Mutating a minibinder against an AraC-like protein

A leucine on one of the target's helices lay amid nonpolar side chains from the starting design, an 83-residue minibinder. The target was an AraC-like DNA-binding protein from Janibacter alkaliphilus, or possibly one domain of it. Every structure and binding outcome described here was computed, not measured.

Target sequence: MVLRGDDLDAVAADDDPQQRAYAQRLLASLASAEETTRTAQVRRLVTVLLPTGRCSAPRVAASLGVERRTLQRWLGAEGETFGGVVTQVRRDRAEGLLIEGRQSLIEVAEALGFTEPSSFSRWFSGEYGVSPSAWQRSR

Starting binder: SRRRRRSYRLVKYILEIVKEEDFPPEVLLLALADVVSDIEDPEELEDVEELIEEASKDFGPDYKRVLDAVVRFIRSLLRRHRQ

This is the structural model for those sequences.
Amino acid sequence: MVLRGDDLDAVAADDDPQQRAYAQRLLASLASAEETTRTAQVRRLVTVLLPTGRCSAPRVAASLGVERRTLQRWLGAEGETFGGVVTQVRRDRAEGLLIEGRQSLIEVAEALGFTEPSSFSRWFSGEYGVSPSAWQRSR
Amino acid sequence: SRRRRRSYRLVKYILEIVKEEDFPPEVLLLALADVVSDIEDPEELEDVEELIEEASKDFGPDYKRVLDAVVRFIRSLLRRHRQ
């Protein structure tokens, strides 16, 4: 009678024990302090929050369960600032989106968390020395 | 098909496991962001949004803030699909 119980368990609808095990491993991996710096955690949060229009130091600090001053202290210990992390994420995303060329400059500005396209253009020109359109054309 | 709902099931399991074990809120945020970022089907994104909103009722305030952030991220992804 060795396998009859196993057969019944195998018919359990909509359960996927392999996917549940994967979810467990994902959570355990992300919980490991050895694999993630404070700056790396903040960068990932900024990447997610930036296109929502709600990426700010207070909101990121709240997501981590700390005060804004604590967040600033954590980043400072690693030689970073919140503004520096935001700029780094914006640079990485801006170049990728402009190279793809599938979105308007207005849509790129929104994806990077700028409320107005003029703010994006000024920021980009300051960071790259040329306008977004000129940069895109010179690829 | 089973592939079509894979991300939905992963989100469901992540929420269940976090309720059963003491994972920090930031770990929940990172895990959900990872799974949600890979969803291409807008209908699956909508289903996941509803799942997270319903599950949020069972979580305390620090976790609710995290889940609200993920819902807002999903809404931003859905806006991009409509363009």

That leucine, target Leu27, met binder Ile14, Ile17 and Val18 from helix 1, Phe23 from the following loop, and Val27 from helix 2. Nearby, binder Glu16 and Glu20 formed salt bridges with target Arg20. Helix 2 also reached target Leu45 and Leu64, while helix 4 approached target Thr52 and Arg54. Each step was made on, and compared with, the best design so far, called the baseline.

The first step was Ser37→Asn in binder helix 2, and predicted affinity stayed about the same. Neither polar side chain kept a steady contact with the target. Binder Leu10 lost its packing against target Gln19 at no evident cost, and the starting design remained the baseline.

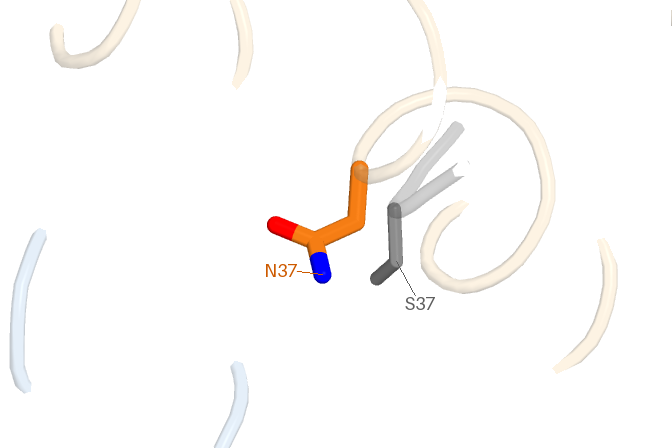
Ser37→Asn, with the old side chain gray and the new one orange; target residues, blue in close-ups, are too distant to appear here. In every panel, a dashed line is a polar contact in that particular model; the description keeps to bonds found in a majority of the models.

As far as modelled binding went, Asp34→His in helix 2 was neutral. The aspartate had only grazed target Leu26, whereas the histidine ring rested against it. The added contact brought no clear advantage, and the mutation was not kept.

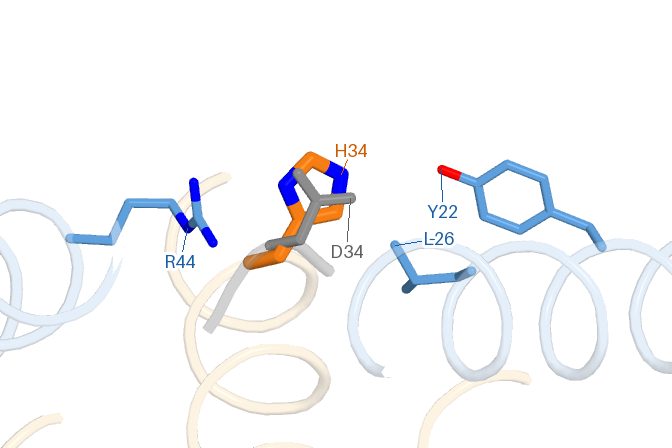
Asp34→His with target Tyr22, Leu26 and Arg44.

When the binder took on Leu30→Ile in helix 2, its predicted engagement was preserved. Both isomers packed against the target's own Leu30 and Arg44, suggesting that this spot accepted either branching pattern in a nonpolar side chain. The baseline kept its leucine.

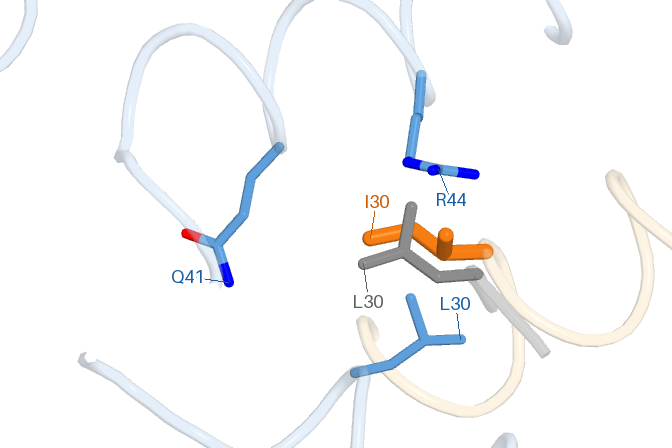
Binder Leu30→Ile with target Leu30, Gln41 and Arg44.

After Arg2→Asn, Glu20→Ala, Asp34→Glu and Arg72→Phe together, computed affinity was level with the baseline. In helix 1, position 2 stayed free of the target, and Ala20 gave up the salt bridge to target Arg20. Binder Glu34 still only brushed target Leu26. In helix 4, Phe72 lay against target Arg54 without the former like-charge pairing, but lost target Thr52. Gains and losses may have cancelled, or each may have been small. None of these mutations was retained.

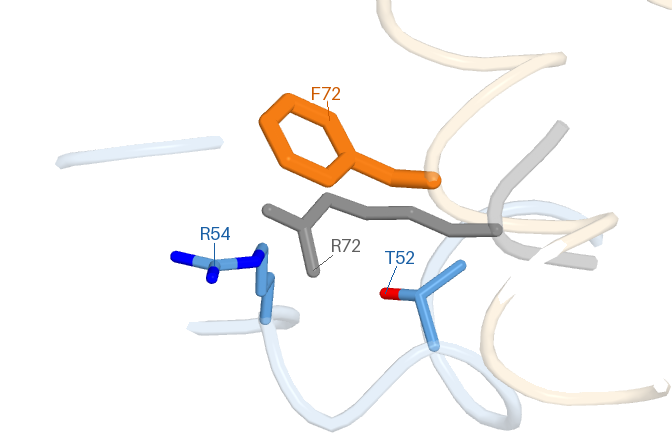
Arg72→Phe with target Thr52 and Arg54.

The binder was next modified through Arg6→Asn in helix 1, and its predicted affinity held steady. A backbone hydrogen bond with target Gln19 gave way to a marginal contact. The binder also shifted, bringing its Tyr13 against target Asp16 and its Leu29 against target Val48, which may have compensated. The baseline was unchanged.

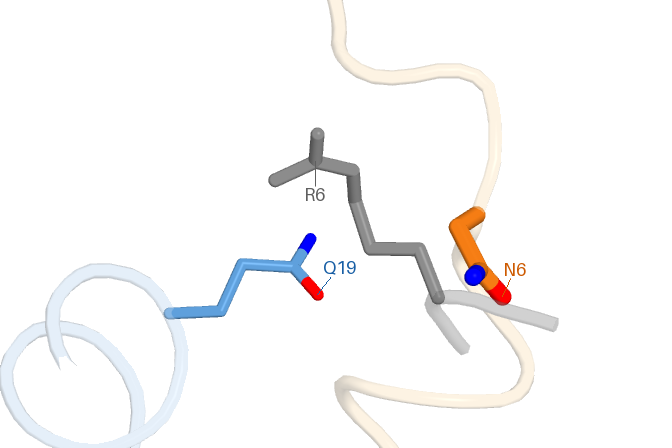
Arg6→Asn with target Gln19.

Predicted affinity for the Arg72→Gln variant stayed about the same. Glutamine kept the packing against target Thr52 and Arg54 while removing a positive charge beside that arginine. Binder Asp68 gained a salt bridge to target Arg54, and binder Ser76 met target Pro51. The chemistry looked favorable, yet relieving the apparent repulsion was not sufficient, and the mutation was set aside.

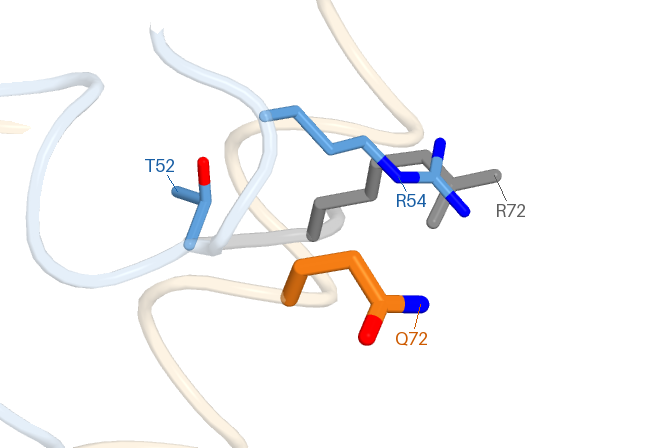
Arg72→Gln with target Thr52 and Arg54.

For modelled binding, the combination of Leu10→Ile, Phe23→Tyr, Glu26→Thr and Tyr63→His was neutral. Ile10 in helix 1 still touched target Gln19 and Tyr22, and Thr26 in helix 2 still touched target Leu64. In the binder's loop, Tyr23 added a hydrogen bond to target Gln24 but lost target Ala28. Position 63 in helix 4 made no lasting contact either way. The interface was largely conserved, and the baseline stood.

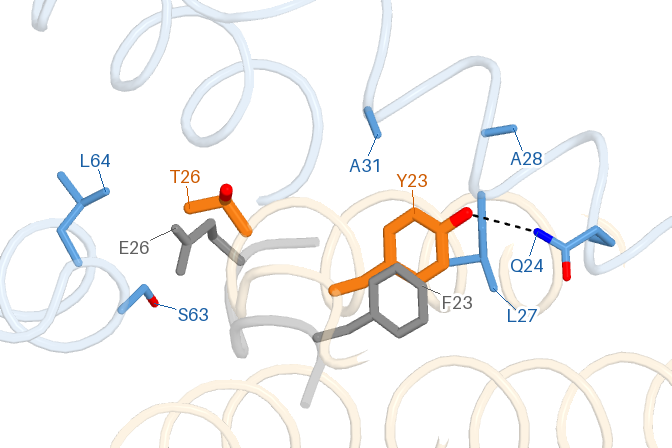
Phe23→Tyr and Glu26→Thr with target Gln24, Leu27, Ala28, Ala31, Ser63 and Leu64.

With Arg2→Gly near the start of helix 1, the binder's expected engagement was preserved. Neither residue held on to the target, which probably explained why losing an entire charged side chain mattered so little. The glycine was not carried forward.

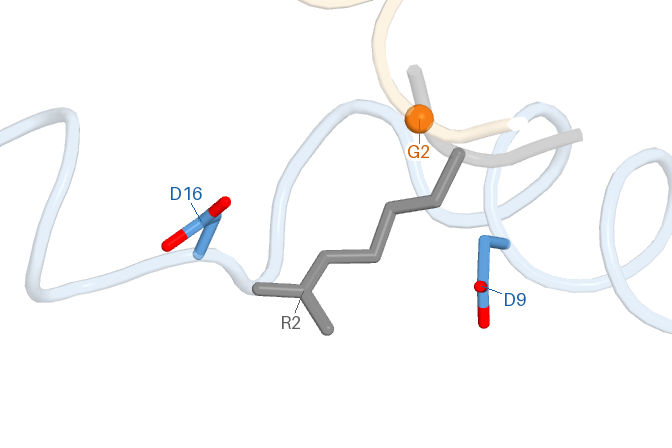
Arg2→Gly with target Asp9 and Asp16.

After Arg9→Lys, Tyr13→Phe, Glu26→Asn and Ala69→Leu, the binder showed a gain in predicted affinity over the baseline. In helix 1, Lys9 replaced a hydrogen bond to target Gln19 with packing there and a salt bridge to target Asp16. Phe13, lacking the hydroxyl that had bonded to the backbone of target Asp16, packed against that residue and stayed on Gln19 and Arg20.

In helix 2, Asn26 kept target Leu64, added target Leu45 and formed a backbone-to-backbone hydrogen bond with target Ser63. In helix 4, Ala69 had scarcely reached target Leu49, whereas the longer leucine lay against both Leu49 and Arg54. Binder Ser76 also met target Pro51. A closer fit across several helices plausibly helped, although no single mutation could be credited. All four entered the new baseline.

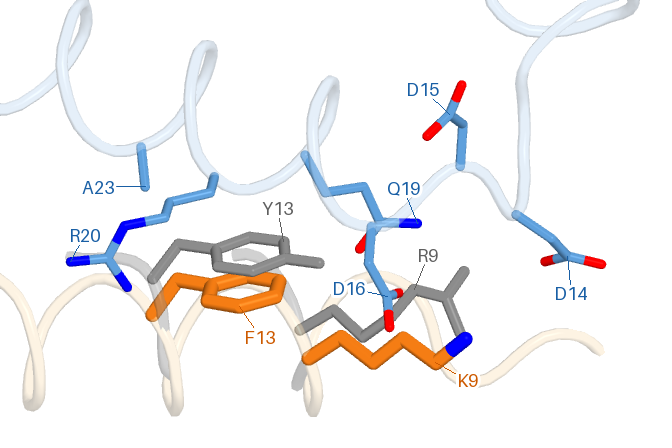
Tyr13→Phe and Arg9→Lys with nearby target residues, including Asp16, Gln19 and Arg20.

That baseline was modified through Arg72→Ser, and its computed affinity rose. Serine kept the contact with target Thr52 and hydrogen-bonded to target Arg54, which also gained a salt bridge from binder Asp68. Charge removal alone seemed an incomplete explanation, since phenylalanine and glutamine had also removed the charge, and glutamine had allowed the same bridge. The small side chain and its hydrogen bond may have made the difference, as may the changed surroundings, now including binder Leu69. Ser72 was carried forward.

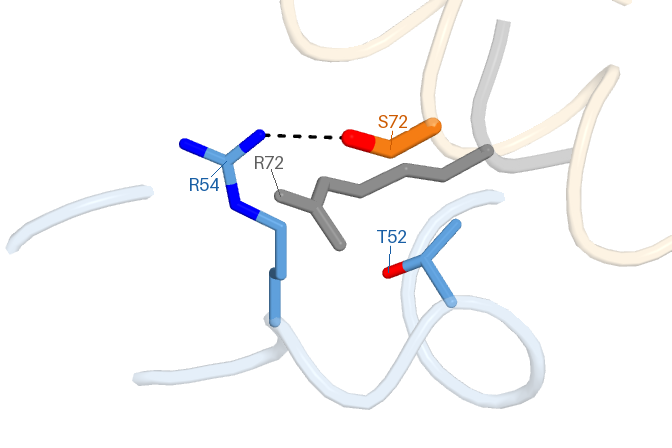
Arg72→Ser with target Thr52 and Arg54.

Predicted affinity for the Ser76→Val variant went up. One turn along helix 4 from position 72, serine had touched target Pro51, and valine covered both Pro51 and Thr52. Its branched hydrocarbon probably suited the proline ring and the threonine methyl group better than a hydroxyl did. Elsewhere, binder Asn26 settled against target Ser63 and binder Leu29 against target Val48. Val76 joined the baseline.

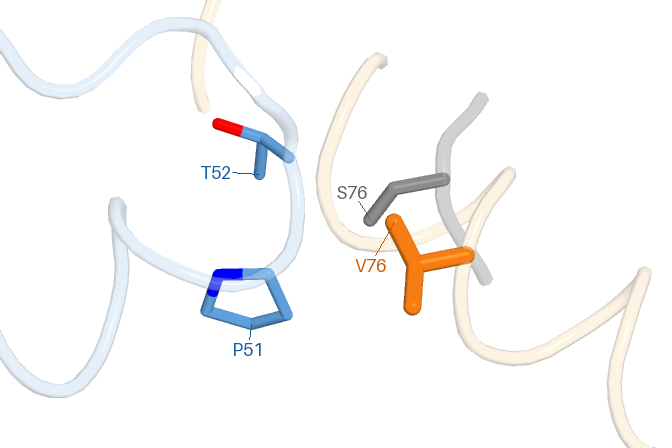
Ser76→Val with target Pro51 and Thr52.

As far as predicted binding went, Leu10→Val in helix 1 was neutral. The shorter side chain kept target Gln19 and Tyr22 and added target Ala23. Meanwhile, binder Glu21 lost its hydrogen bond to target Gln24, and binder Phe23 left target Ala28. Like isoleucine earlier, valine appeared to be an adequate nonpolar substitute, but the baseline retained leucine.

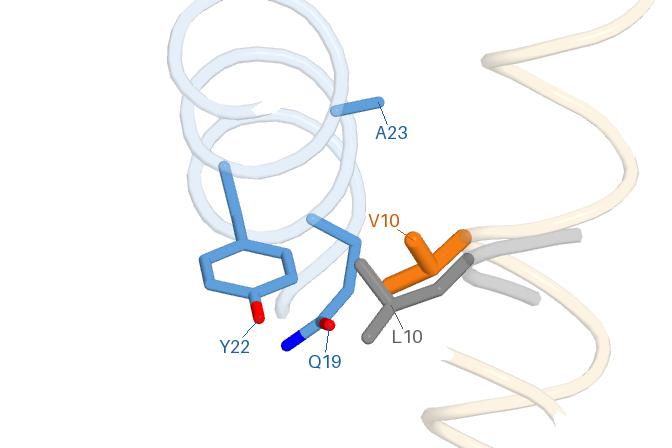
Leu10→Val with target Gln19, Tyr22 and Ala23.

When the binder took on Arg3→Met, Leu10→Glu, Glu20→Gln and Arg80→Glu, its predicted engagement was severely impaired. It docked differently, with position 10 leaving target Gln19 and Tyr22 to touch target Thr52 and form a salt bridge with target Arg54. Binder Gln20 lacked the bridge to target Arg20, position 80 in helix 4 lost a faint contact with target Ala111, and position 3 remained unengaged. A charge at the normally packed position 10 was a plausible cause, but this step did not isolate it. The variant was discarded.

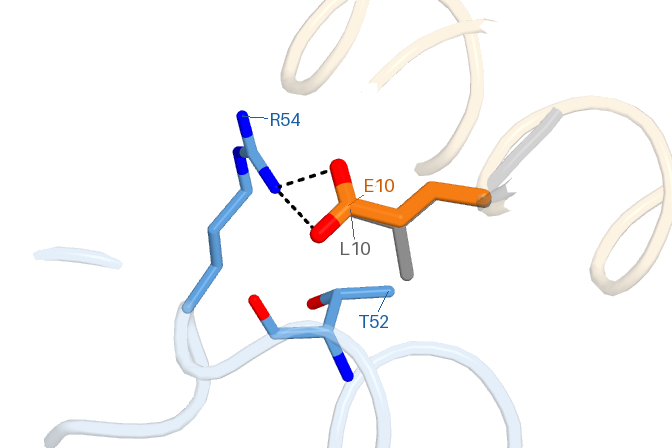
Leu10→Glu with target Thr52 and Arg54, the old binder overlaid on the new pose.

After Arg2→Ser, the binder roughly matched the baseline in computed affinity. In this baseline, binder Arg2 hydrogen-bonded to the backbone of target Asp7, and serine made no steady contact. That bond at the tip of helix 1 therefore seemed dispensable, although the baseline kept its arginine.

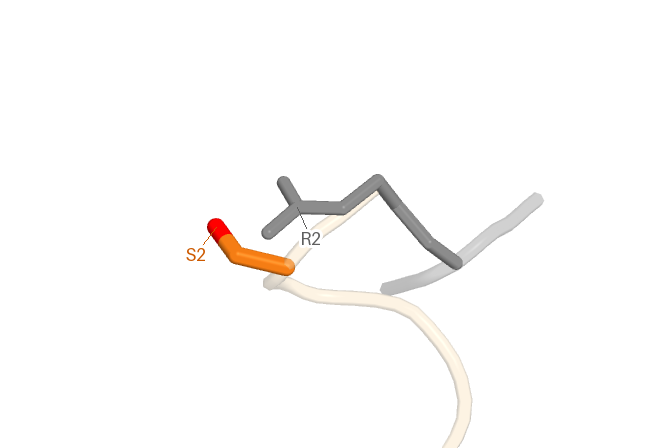
Arg2→Ser, with the old binder overlaid on the new pose and no target residue near enough to draw.

The binder's loop was then modified through Phe23→Tyr alone, and predicted affinity held steady. The ring stayed against target Leu27, Ala28 and Ala31, while the hydroxyl bonded to target Gln24. Such a bond replaces bonds to water, which may be why it offered no clear gain. Phe23 stayed in the baseline.

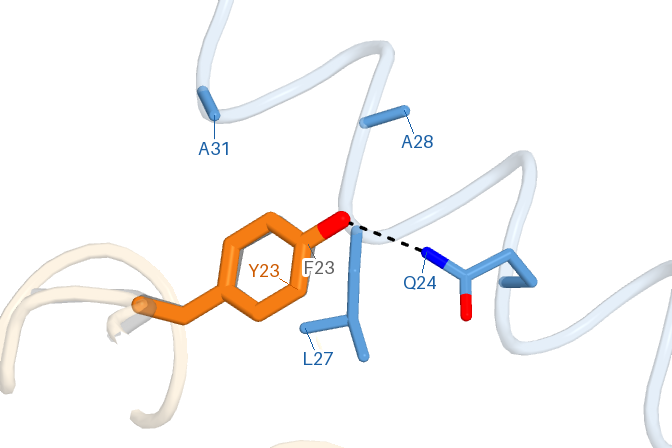
Phe23→Tyr with target Gln24, Leu27, Ala28 and Ala31.

Predicted affinity for the variant combining Arg3→Gln, Leu30→Asn, Ala31→Val and Leu69→Val went down sharply. In helix 2, Asn30 hydrogen-bonded to target Arg44 but abandoned target Leu30 and Leu45, while the bulkier Val31 reached target Leu30 as well as Leu26 and Leu27. In helix 4, Val69 kept target Leu49 but exchanged target Arg54 for Leu45 and Val48. Position 3 still had no partner.

Binder Asn26 also lost target Leu45 and its backbone bond to target Ser63, and a new salt bridge between binder Asp34 and target Arg44 did not rescue the design. Placing a polar amide among leucines was a likely penalty, though the valines could have contributed. These mutations were dropped.

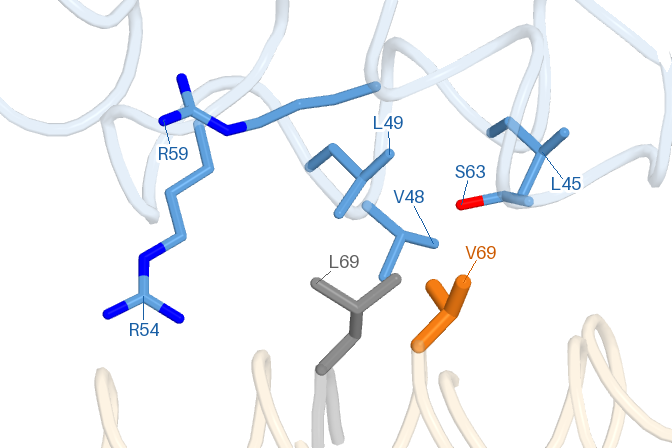
Leu69→Val with target Leu45, Val48, Leu49, Arg54, Arg59 and Ser63.

The best design overall carried Arg9→Lys, Tyr13→Phe, Glu26→Asn, Ala69→Leu, Arg72→Ser and Ser76→Val. It was predicted to bind far better than the starting design, with a confidently modelled interface.

Final binder: SRRRRRSYKLVKFILEIVKEEDFPPNVLLLALADVVSDIEDPEELEDVEELIEEASKDFGPDYKRVLDLVVSFIRVLLRRHRQ

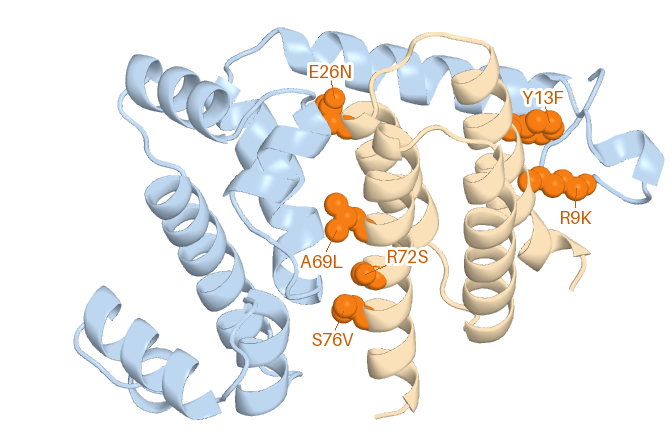
The final complex, with the target pale blue, the binder pale orange and side chains that differ from the start as orange spheres.

Taken together, the predictions favored a nonpolar core with polar partners at its edges. Binder Ile14, Ile17, Val18, Val27 and an aromatic residue at 23 surrounded target Leu27, although only position 23 among these was varied. Leucine or isoleucine suited binder position 30, and either of those or valine suited position 10. Binder Glu16 and Glu20 complemented target Arg20. Lys9, Phe13, Asn26 and Leu69 were favored as a group, the first pair facing target Gln19, Asn26 lying by target Ser63, and Leu69 reaching target Leu49.

The clearest individual preferences lay in helix 4, with a small hydrogen-bonding serine at 72 beside target Arg54, supported by binder Asp68, and a nonpolar valine at 76 over target Pro51 and Thr52. Changes at binder positions 2, 6, 34 and 37 offered little. The predictions argued against charged or polar replacements at the packed positions 10 and 30, even where these formed new salt bridges or hydrogen bonds, with the caution that both were tried only alongside other mutations.